Researcher: The target is HNS binding protein. What is the site like?

Modeller: Mostly helical, with flanking loops, and it mixes hydrophobic and charged side chains. Nothing here comes from an assay; all structures and binding effects are computed.

Researcher: The target sequence is: MAITKRFKVSFEMTVKVDSETEVMIQERILDLARSVRDGESVSAQDKELLVQALTHGADGVVAFAVKQGIRNEIREMGSEHHGEGIKFSPATIREVK

The starting antibody Fv, numbered sequentially along each chain, is: VH: QVQLQQPGTDLVKPGASVKLSCKASGYFAFLGLIHWVKQRPGQGLEWIGNIYLSSGKKNQNEKFKNKATLTVDKSSSTAYMHLSSLTSEDSAVYYCAIRLRRFNYWGQGTTLTVSS VL: DIVMTQSQKFMSTSVGDRVSVTCKASQNVGNYVAWYQQKPGQSPKALIYSASNRYSGVPDRFTGSGSGTDFTLTISDVQSEDLTEYFCEQSYSLPPTFGGGTKLEIK

Predicted complex (target, then binder):
């Protein structure tokens, strides 16, 4: 009988956004809003990005970006270790106040 | 915080194809709208098209519709431009740039030389 | 396609002078004009957006003006590093198009 173990992993990270990146974020959201106003096709991911921006401002956009980045890295780790019997559940990510 | 990395040079033979890369680095780079611009000596700047890193949605100059194909790899925040059926007229510097109204940052460009 | 014309390919000036680079659009482009500086061997650097607004870090001596079809980049108190090439661009309609460029040279 094979040995199977499960672990729960937690850590904190800090993200700092410089002023140049804040401008890029603002401009991307304005461009996205224009696309919606003009009836252009918008992906599901970009729709959620706009919702986060409208609901929570820049803080919402940063949180969205962090969640997407971490999930993408976890997916890549799972792919790299598939043959080793290592599996990851979807990451649970919560802003710490 | 966002940076664009392009290979400095690429040398290819006539008739071949090439795939030029533009890697956007930085945690928020996926928000970028990548524009591609061609510059030949004495010909000035020509807009080829743009592509959103987050979605792959693109617009392309009709002049380049049968020459250039724009794609993205979302997981690596890398934009690609595939150039086909290369001729000496394709020898140029190819820039990628993140261009939004108040944010306008250009990569260093890739010098493509098409020579036998 | 909208044609952006920079009628003077070369302009002579001296350090400390005021020089104006002009750009004419083949149709009304509103204020959707940008200006770029390009030094030899370097990528373009954006100076002006929306005809008259400076990008962050661009010196106050660079001033954009105009709307509709006639646009001007004015450089007051020209510095030696300003003696290079300048391009206008319209982004009113696809495809965006660039002017042919104006090279500032020492008199």
């Amino acid at each position: 009988m094979a040995i199977t173990k499960r672990f729960k992993v937690s850590f904190e990270m800090t993200v700092k956004v410089d002023s140049e990146t804040e401008v890029m974020i603002q401009e991307r959201i304005l461009d996205l809003a224009r696309s919606v106003r003009d009836g252009e096709s918008v992906s599901a991911q970009d729709k959620e990005l706009l919702v986060q921006a409208l609901t929570h401002g820049a803080d919402g956009v940063v949180a969205f970006a962090v969640k997407q980045g971490i999930r993408n890295e976890i997916r890549e780790m799972g792919s790299e270790h598939h043959g080793e019997g290592i599996k990851f559940s979807p990451a649970t990510i919560r802003e710490v106040k | 915080q966002v940076q664009l990395q392009q290979p400095g040079t690429d040398l290819v033979k006539p008739g071949a194809s090439v795939k030029l890369s533009c890697k956007a680095s930085g945690y928020f780079a996926f928000l970028g709208l990548i524009h591609w611009v061609k510059q030949r000596p004495g010909q000035g700047l020509e807009w080829i098209g743009n592509i959103y890193l987050s979605s792959g949605k693109k617009n392309q100059n009709e002049k380049f519709k049968n020459k250039a194909t724009l794609t993205v790899d979302k997981s690596s925040s890398t934009a690609y431009m595939h150039l086909s059926s290369l001729t000496s007229e394709d020898s140029a510097v190819y820039y990628c740039a993140i261009r939004l109204r108040r944010f306008n940052y250009w990569g260093q460009g890739t010098t493509l030389t098409v020579s036998s | 396609d909208i044609v952006m014309t920079q009628s003077q390919k070369f302009m002579s000036t001296s350090v400390g002078d005021r020089v104006s680079v002009t750009c004419k659009a083949s149709q009304n482009v509103g204020n959707y004009v940008a200006w770029y500086q390009q030094k030899p061997g370097q990528s373009p650097k954006a100076l002006i957006y929306s005809a008259s607004n400076r990008y962050s870090g661009v010196p106050d001596r660079f001033t954009g003006s105009g709307s509709g079809t006639d646009f001007t980049l004015t450089i007051s108190d020209v510095q030696s590093e300003d003696l290079t090439e300048y391009f206008c661009e319209q982004s009113y309609s696809l495809p965006p198009t660039f002017g042919g460029g104006t090279k500032l040279e020492i008199k």

Would a candidate with heavy F30L and F103W bind more weakly than this template, or more strongly?

Modeller: More weakly, the prediction says. In the template, heavy Phe30 in CDR-H1 rests on target Ala65, and heavy Phe103 in CDR-H3 on Glu20 and Met24. The candidate cannot be placed reliably, and neither substitution can be singled out.

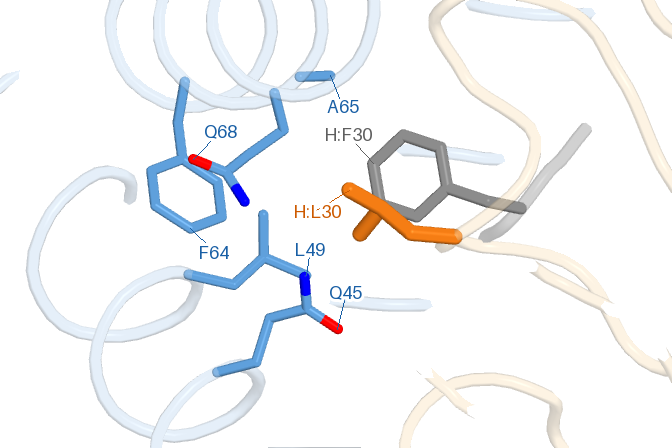
Heavy F30L near target Leu49, Phe64 and Ala65, with the old side chain gray, the new orange and the target blue. In every panel, a dashed line is a polar contact in that particular model; the discussion ignores those that don't recur across predictions.

Researcher: Would heavy F103W alone be a step backward?

Modeller: Yes, predicted binding worsens, again with an uncertain pose. The larger indole may fit poorly against target Glu20 and Met24. The template stays.

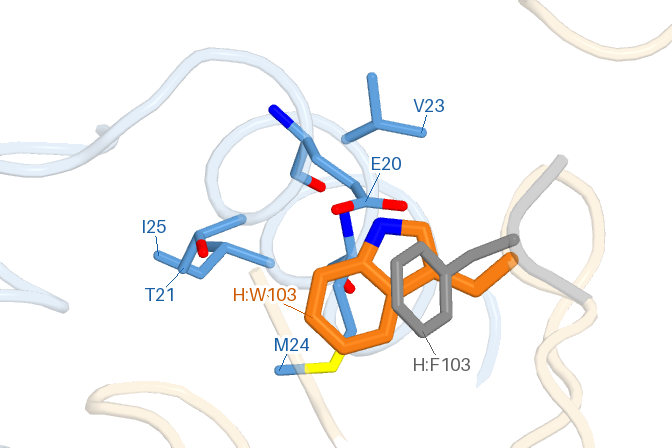
Heavy F103W overlaid on the template's pose, near target Glu20 and Met24.

Researcher: How does heavy F30W affect recognition of the target?

Modeller: Predicted recognition improves. Where phenylalanine meets only target Ala65, tryptophan also reaches Gln45, Leu49, Phe64 and Gln68, and hydrogen-bonds to the Ala65 backbone. It seems to fill spare room while adding a donor. This becomes the template.

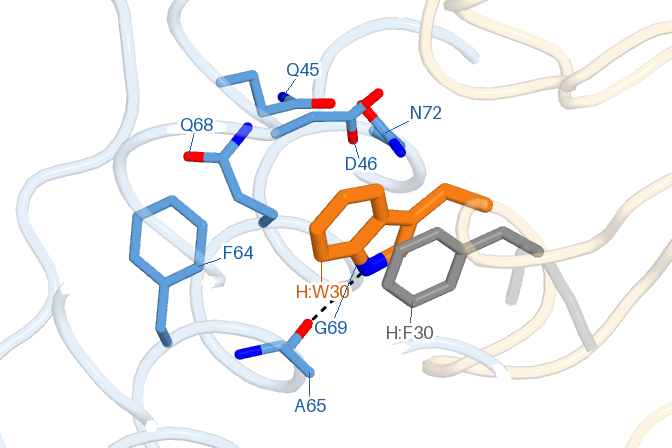
Heavy F30W among target Gln45, Phe64, Ala65 and Gln68.

Researcher: Would one anticipate heavy R102Y binding less well?

Modeller: Yes, far weaker binding is anticipated. Heavy Arg102 in CDR-H3 lies against target Val23, hydrogen-bonds to Gln26 and forms a salt bridge with Glu27. The candidate has no dependable pose, plausibly because tyrosine lacks the complementary charge.

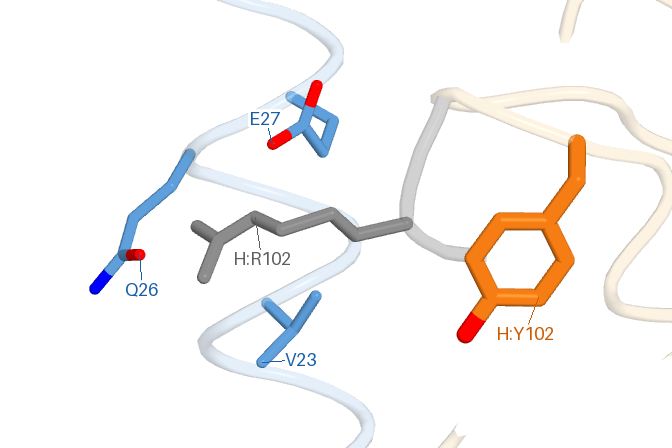
Heavy R102Y overlaid on the template's pose, near target Val23, Gln26 and Glu27.

Researcher: Would heavy F28Q with light S56W tighten or loosen the grip?

Modeller: Loosen it greatly, as modelled. Heavy Phe28 in CDR-H1 nestles among target Val15, Val17, Thr21, Ile25, Ala65 and Val66, while light Ser56 in CDR-L2 only grazes Glu20. No clear pose emerges. Polar glutamine in that hydrophobic patch is the likelier culprit, but neither substitution is isolated.

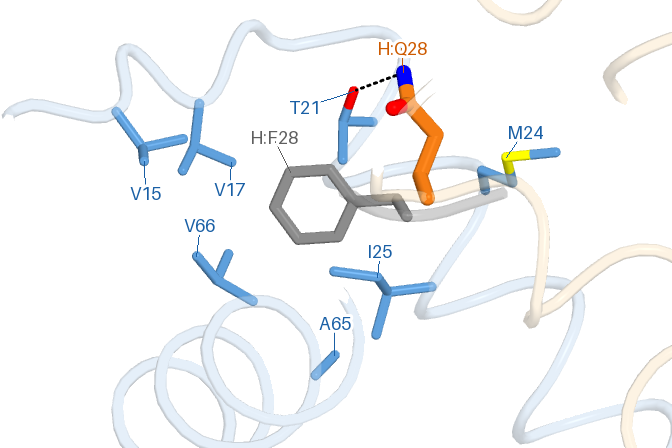
Heavy F28Q among target Val15, Val17, Ile25 and Val66.

Researcher: What's the effect of heavy S54D with heavy I98V?

Modeller: Negative, by prediction. Heavy Ser54 in CDR-H2 hydrogen-bonds to target Arg28 and Asp46. Aspartate gains a salt bridge with Arg28 but sits close to the like-charged Asp46, which may outweigh it. In CDR-H3, valine loses heavy Ile98's faint touch on Met24, so the cause remains uncertain.

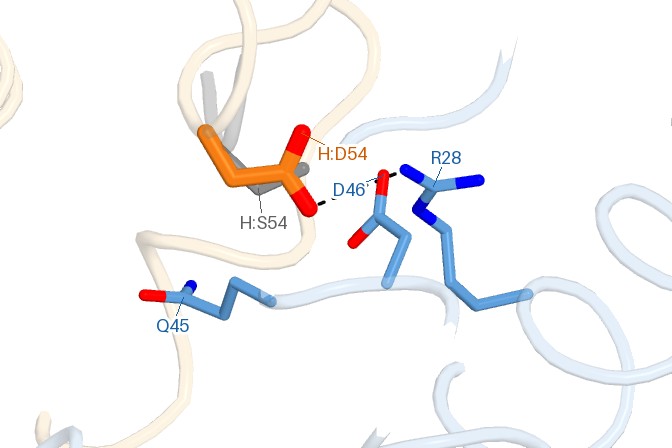
Heavy S54D beside target Arg28 and Asp46.

Researcher: Would heavy K57F with heavy L100F bind more weakly or more strongly?

Modeller: More strongly, the model suggests. In CDR-H2, heavy Phe57 trades lysine's salt bridge with target Glu40 for packing against Glu40 and Ser41. In CDR-H3, heavy Phe100 keeps leucine's contacts with Glu27 and Arg28 and adds Met24 and Asp31.

Elsewhere, heavy Tyr52 gains a hydrogen bond to target Arg34, heavy Ser54 a backbone hydrogen bond to Ser43, and heavy Tyr27 contact with Val15, while heavy Arg101 loses a salt bridge with Glu27. Broader packing may outweigh the lost charge pairs, though credit cannot be divided. Both substitutions join the template.

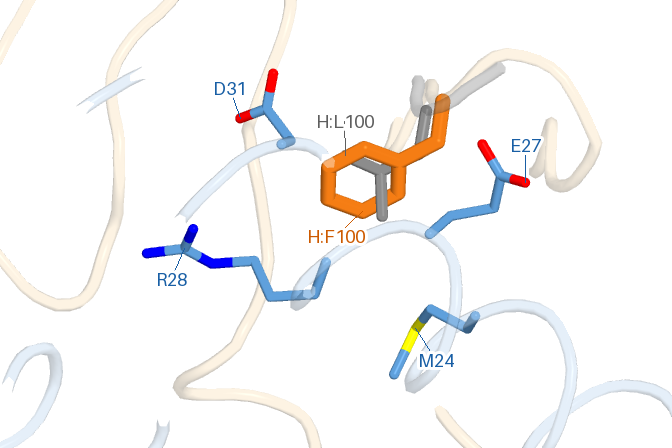
Heavy L100F against target Met24, Glu27, Arg28 and Asp31.

Researcher: Would heavy G26N be a step backward?

Modeller: Yes, a large one in the prediction. Heavy Gly26 in CDR-H1 merely brushes target Glu73, asparagine makes no lasting contact, and heavy Trp30 loses touch with Leu49. These changes hardly explain the size; perhaps the loop needs glycine's backbone freedom.

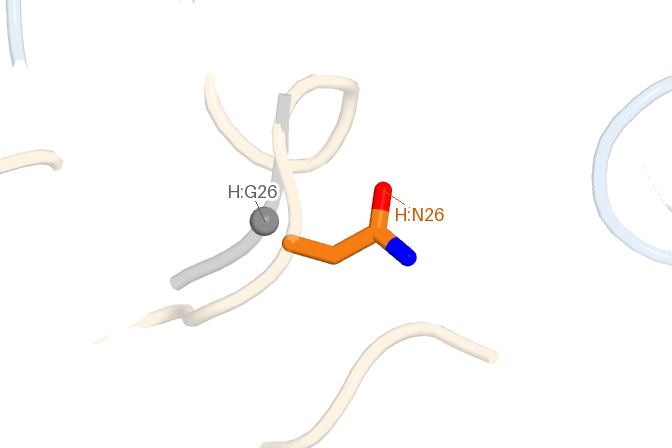
Heavy G26N, with no target residue near enough to draw.

Researcher: What do heavy F100I and R102N together do to recognition?

Modeller: Predicted recognition suffers badly, and the pose is unresolved. The pair removes both the ring spanning target Met24 to Asp31 and the charge facing Glu27. Either loss could be responsible.

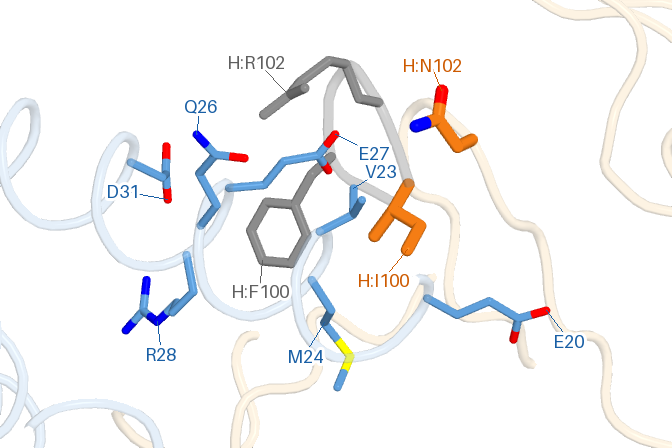
Heavy F100I and R102N near target Met24, Gln26, Glu27 and Arg28.

Researcher: Should one expect heavy F100H to bind less well?

Modeller: Yes, much weaker binding is expected, with no trustworthy pose. Histidine is aromatic but smaller and more polar. Since leucine also packs here, hydrophobic contact with target Met24 and the stems of Glu27 and Arg28 probably matters more than a ring alone.

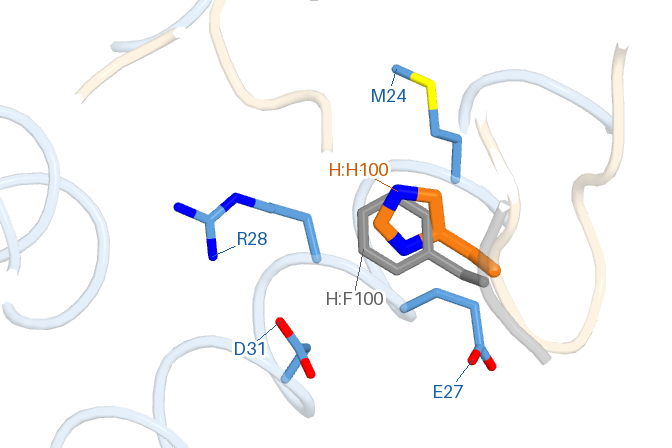
Heavy F100H overlaid on the template's pose, near target Met24, Glu27, Arg28 and Asp31.

Researcher: Would heavy Y27K tighten the grip or loosen it?

Modeller: Loosen it sharply, according to the model. Heavy Tyr27 in CDR-H1 leans on target Met13, Val15 and Ile70. The candidate finds no convincing placement, presumably because burying a charge among these nonpolar residues is costly.

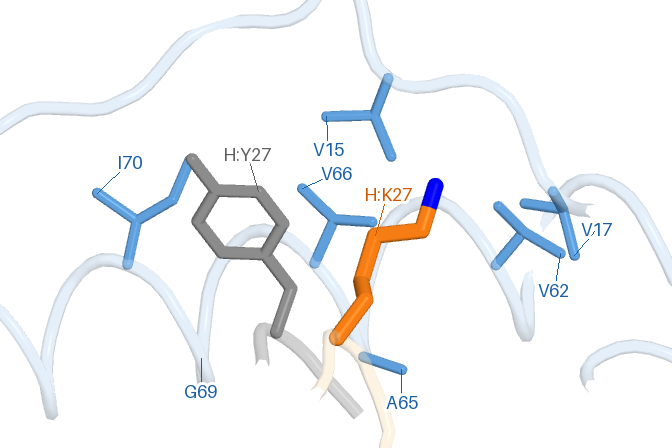
Heavy Y27K overlaid on the template's pose, near target Val15, Gly69 and Ile70.

Researcher: And the effect of heavy Y52G?

Modeller: Negative, and strongly so as computed. Heavy Tyr52 in CDR-H2 lies against target Arg28 and Asp31 and hydrogen-bonds to Asp31 and Arg34. Glycine has no side chain to do either job, which may be why the pose becomes uncertain.

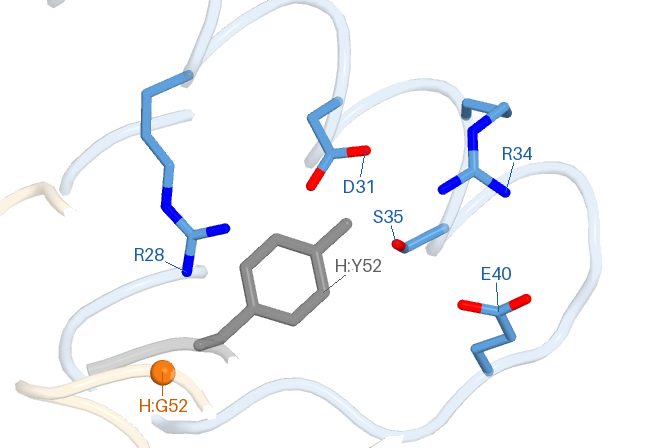
Heavy Y52G near target Arg28, Asp31 and Arg34.

Researcher: Would heavy Y27L bind more weakly or more strongly?

Modeller: More strongly, by prediction. Leucine keeps tyrosine's contacts with target Val15 and Ile70, giving up Met13 and gaining Gly69. Taken with lysine's result, this suggests the spot prefers a compact hydrophobe and needs no ring. The template takes up Y27L.

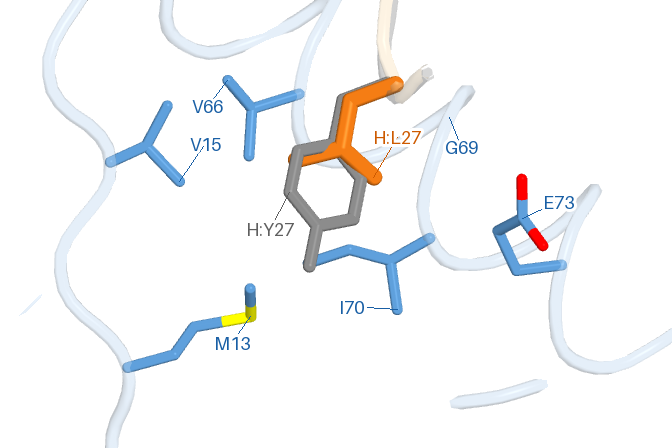
Heavy Y27L beside target Val15, Gly69 and Ile70.

Researcher: Would heavy F100N with R102S be a step backward?

Modeller: Yes, predicted binding worsens greatly, and the pose is unsettled. Short polar side chains probably replace neither the packing on target Met24 and Arg28 nor the salt bridge with Glu27, though their separate costs are unknown.

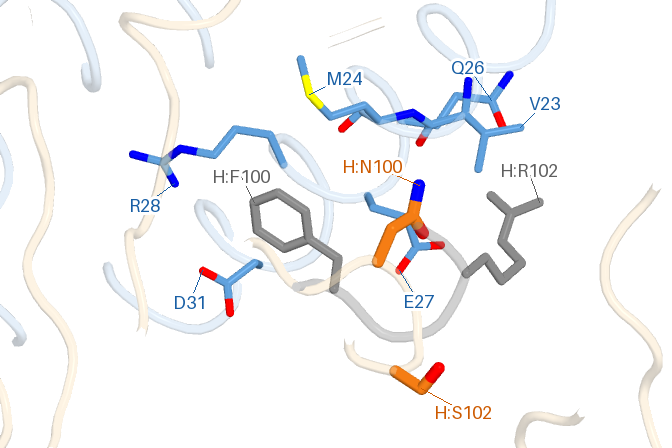
Heavy F100N and R102S overlaid on the template's pose, near target Met24, Gln26, Glu27 and Arg28.

Researcher: How does heavy F103Y with light P96L affect recognition?

Modeller: Predicted recognition looks essentially the same. Tyrosine keeps phenylalanine's contacts with target Glu20 and Met24, so the spot seems to accept a hydroxyl more readily than tryptophan's bulk. At light position 96 in CDR-L3, neither residue steadily touches the target. The template stays.

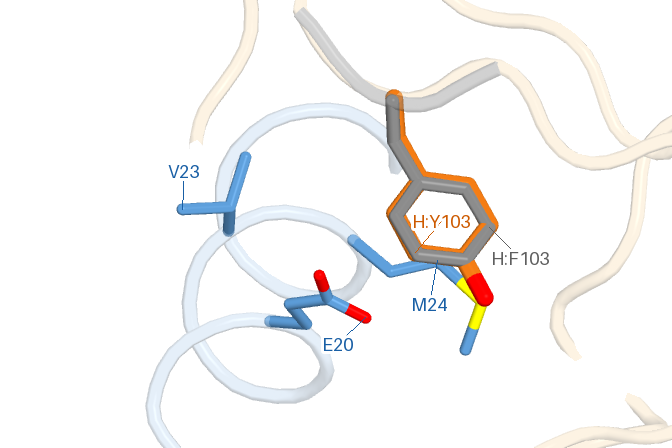
Heavy F103Y beside target Glu20, Val23 and Met24.

Researcher: Which design is best overall?

Modeller: The one carrying heavy Y27L, F30W, K57F and L100F. Its predicted binding is far better than the start's, with a confidently modelled interface.

Its sequence is: VH: QVQLQQPGTDLVKPGASVKLSCKASGLFAWLGLIHWVKQRPGQGLEWIGNIYLSSGFKNQNEKFKNKATLTVDKSSSTAYMHLSSLTSEDSAVYYCAIRFRRFNYWGQGTTLTVSS VL: DIVMTQSQKFMSTSVGDRVSVTCKASQNVGNYVAWYQQKPGQSPKALIYSASNRYSGVPDRFTGSGSGTDFTLTISDVQSEDLTEYFCEQSYSLPPTFGGGTKLEIK

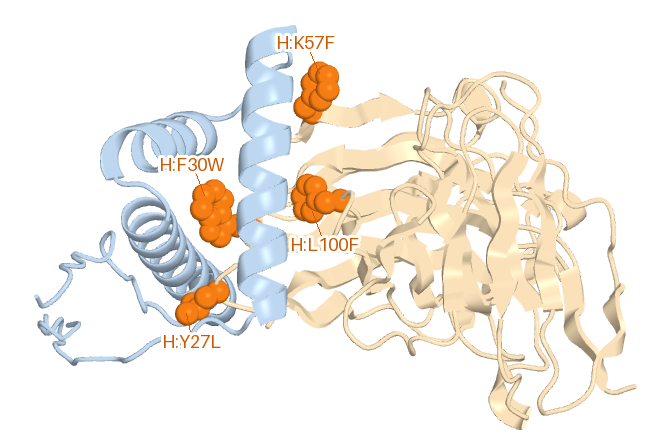
The final complex, target pale blue and binder pale orange, with side chains that differ from the start as orange spheres.

Researcher: What does this target want from a binder?

Modeller: The heavy chain carries the interface. In CDR-H1, the predictions favor Leu27 and Phe28 on the hydrophobic patch around target Val15, and Trp30 for broad packing and a hydrogen bond at Ala65. In CDR-H2, they favor Tyr52 bonding to target Asp31 and Arg34, neutral Ser54 between Arg28 and Asp46, and Phe57, supported only alongside Phe100. In CDR-H3, they favor hydrophobic Phe100, positive Arg102 facing target Glu27, and phenylalanine or tyrosine at 103.

On the heavy chain, they disfavor asparagine for Gly26, lysine at 27, glycine at 52, polar residues at 100, losing the arginine at 102 and tryptophan at 103. Less certainly, they also disfavor a polar residue at 28 and an acid at 54.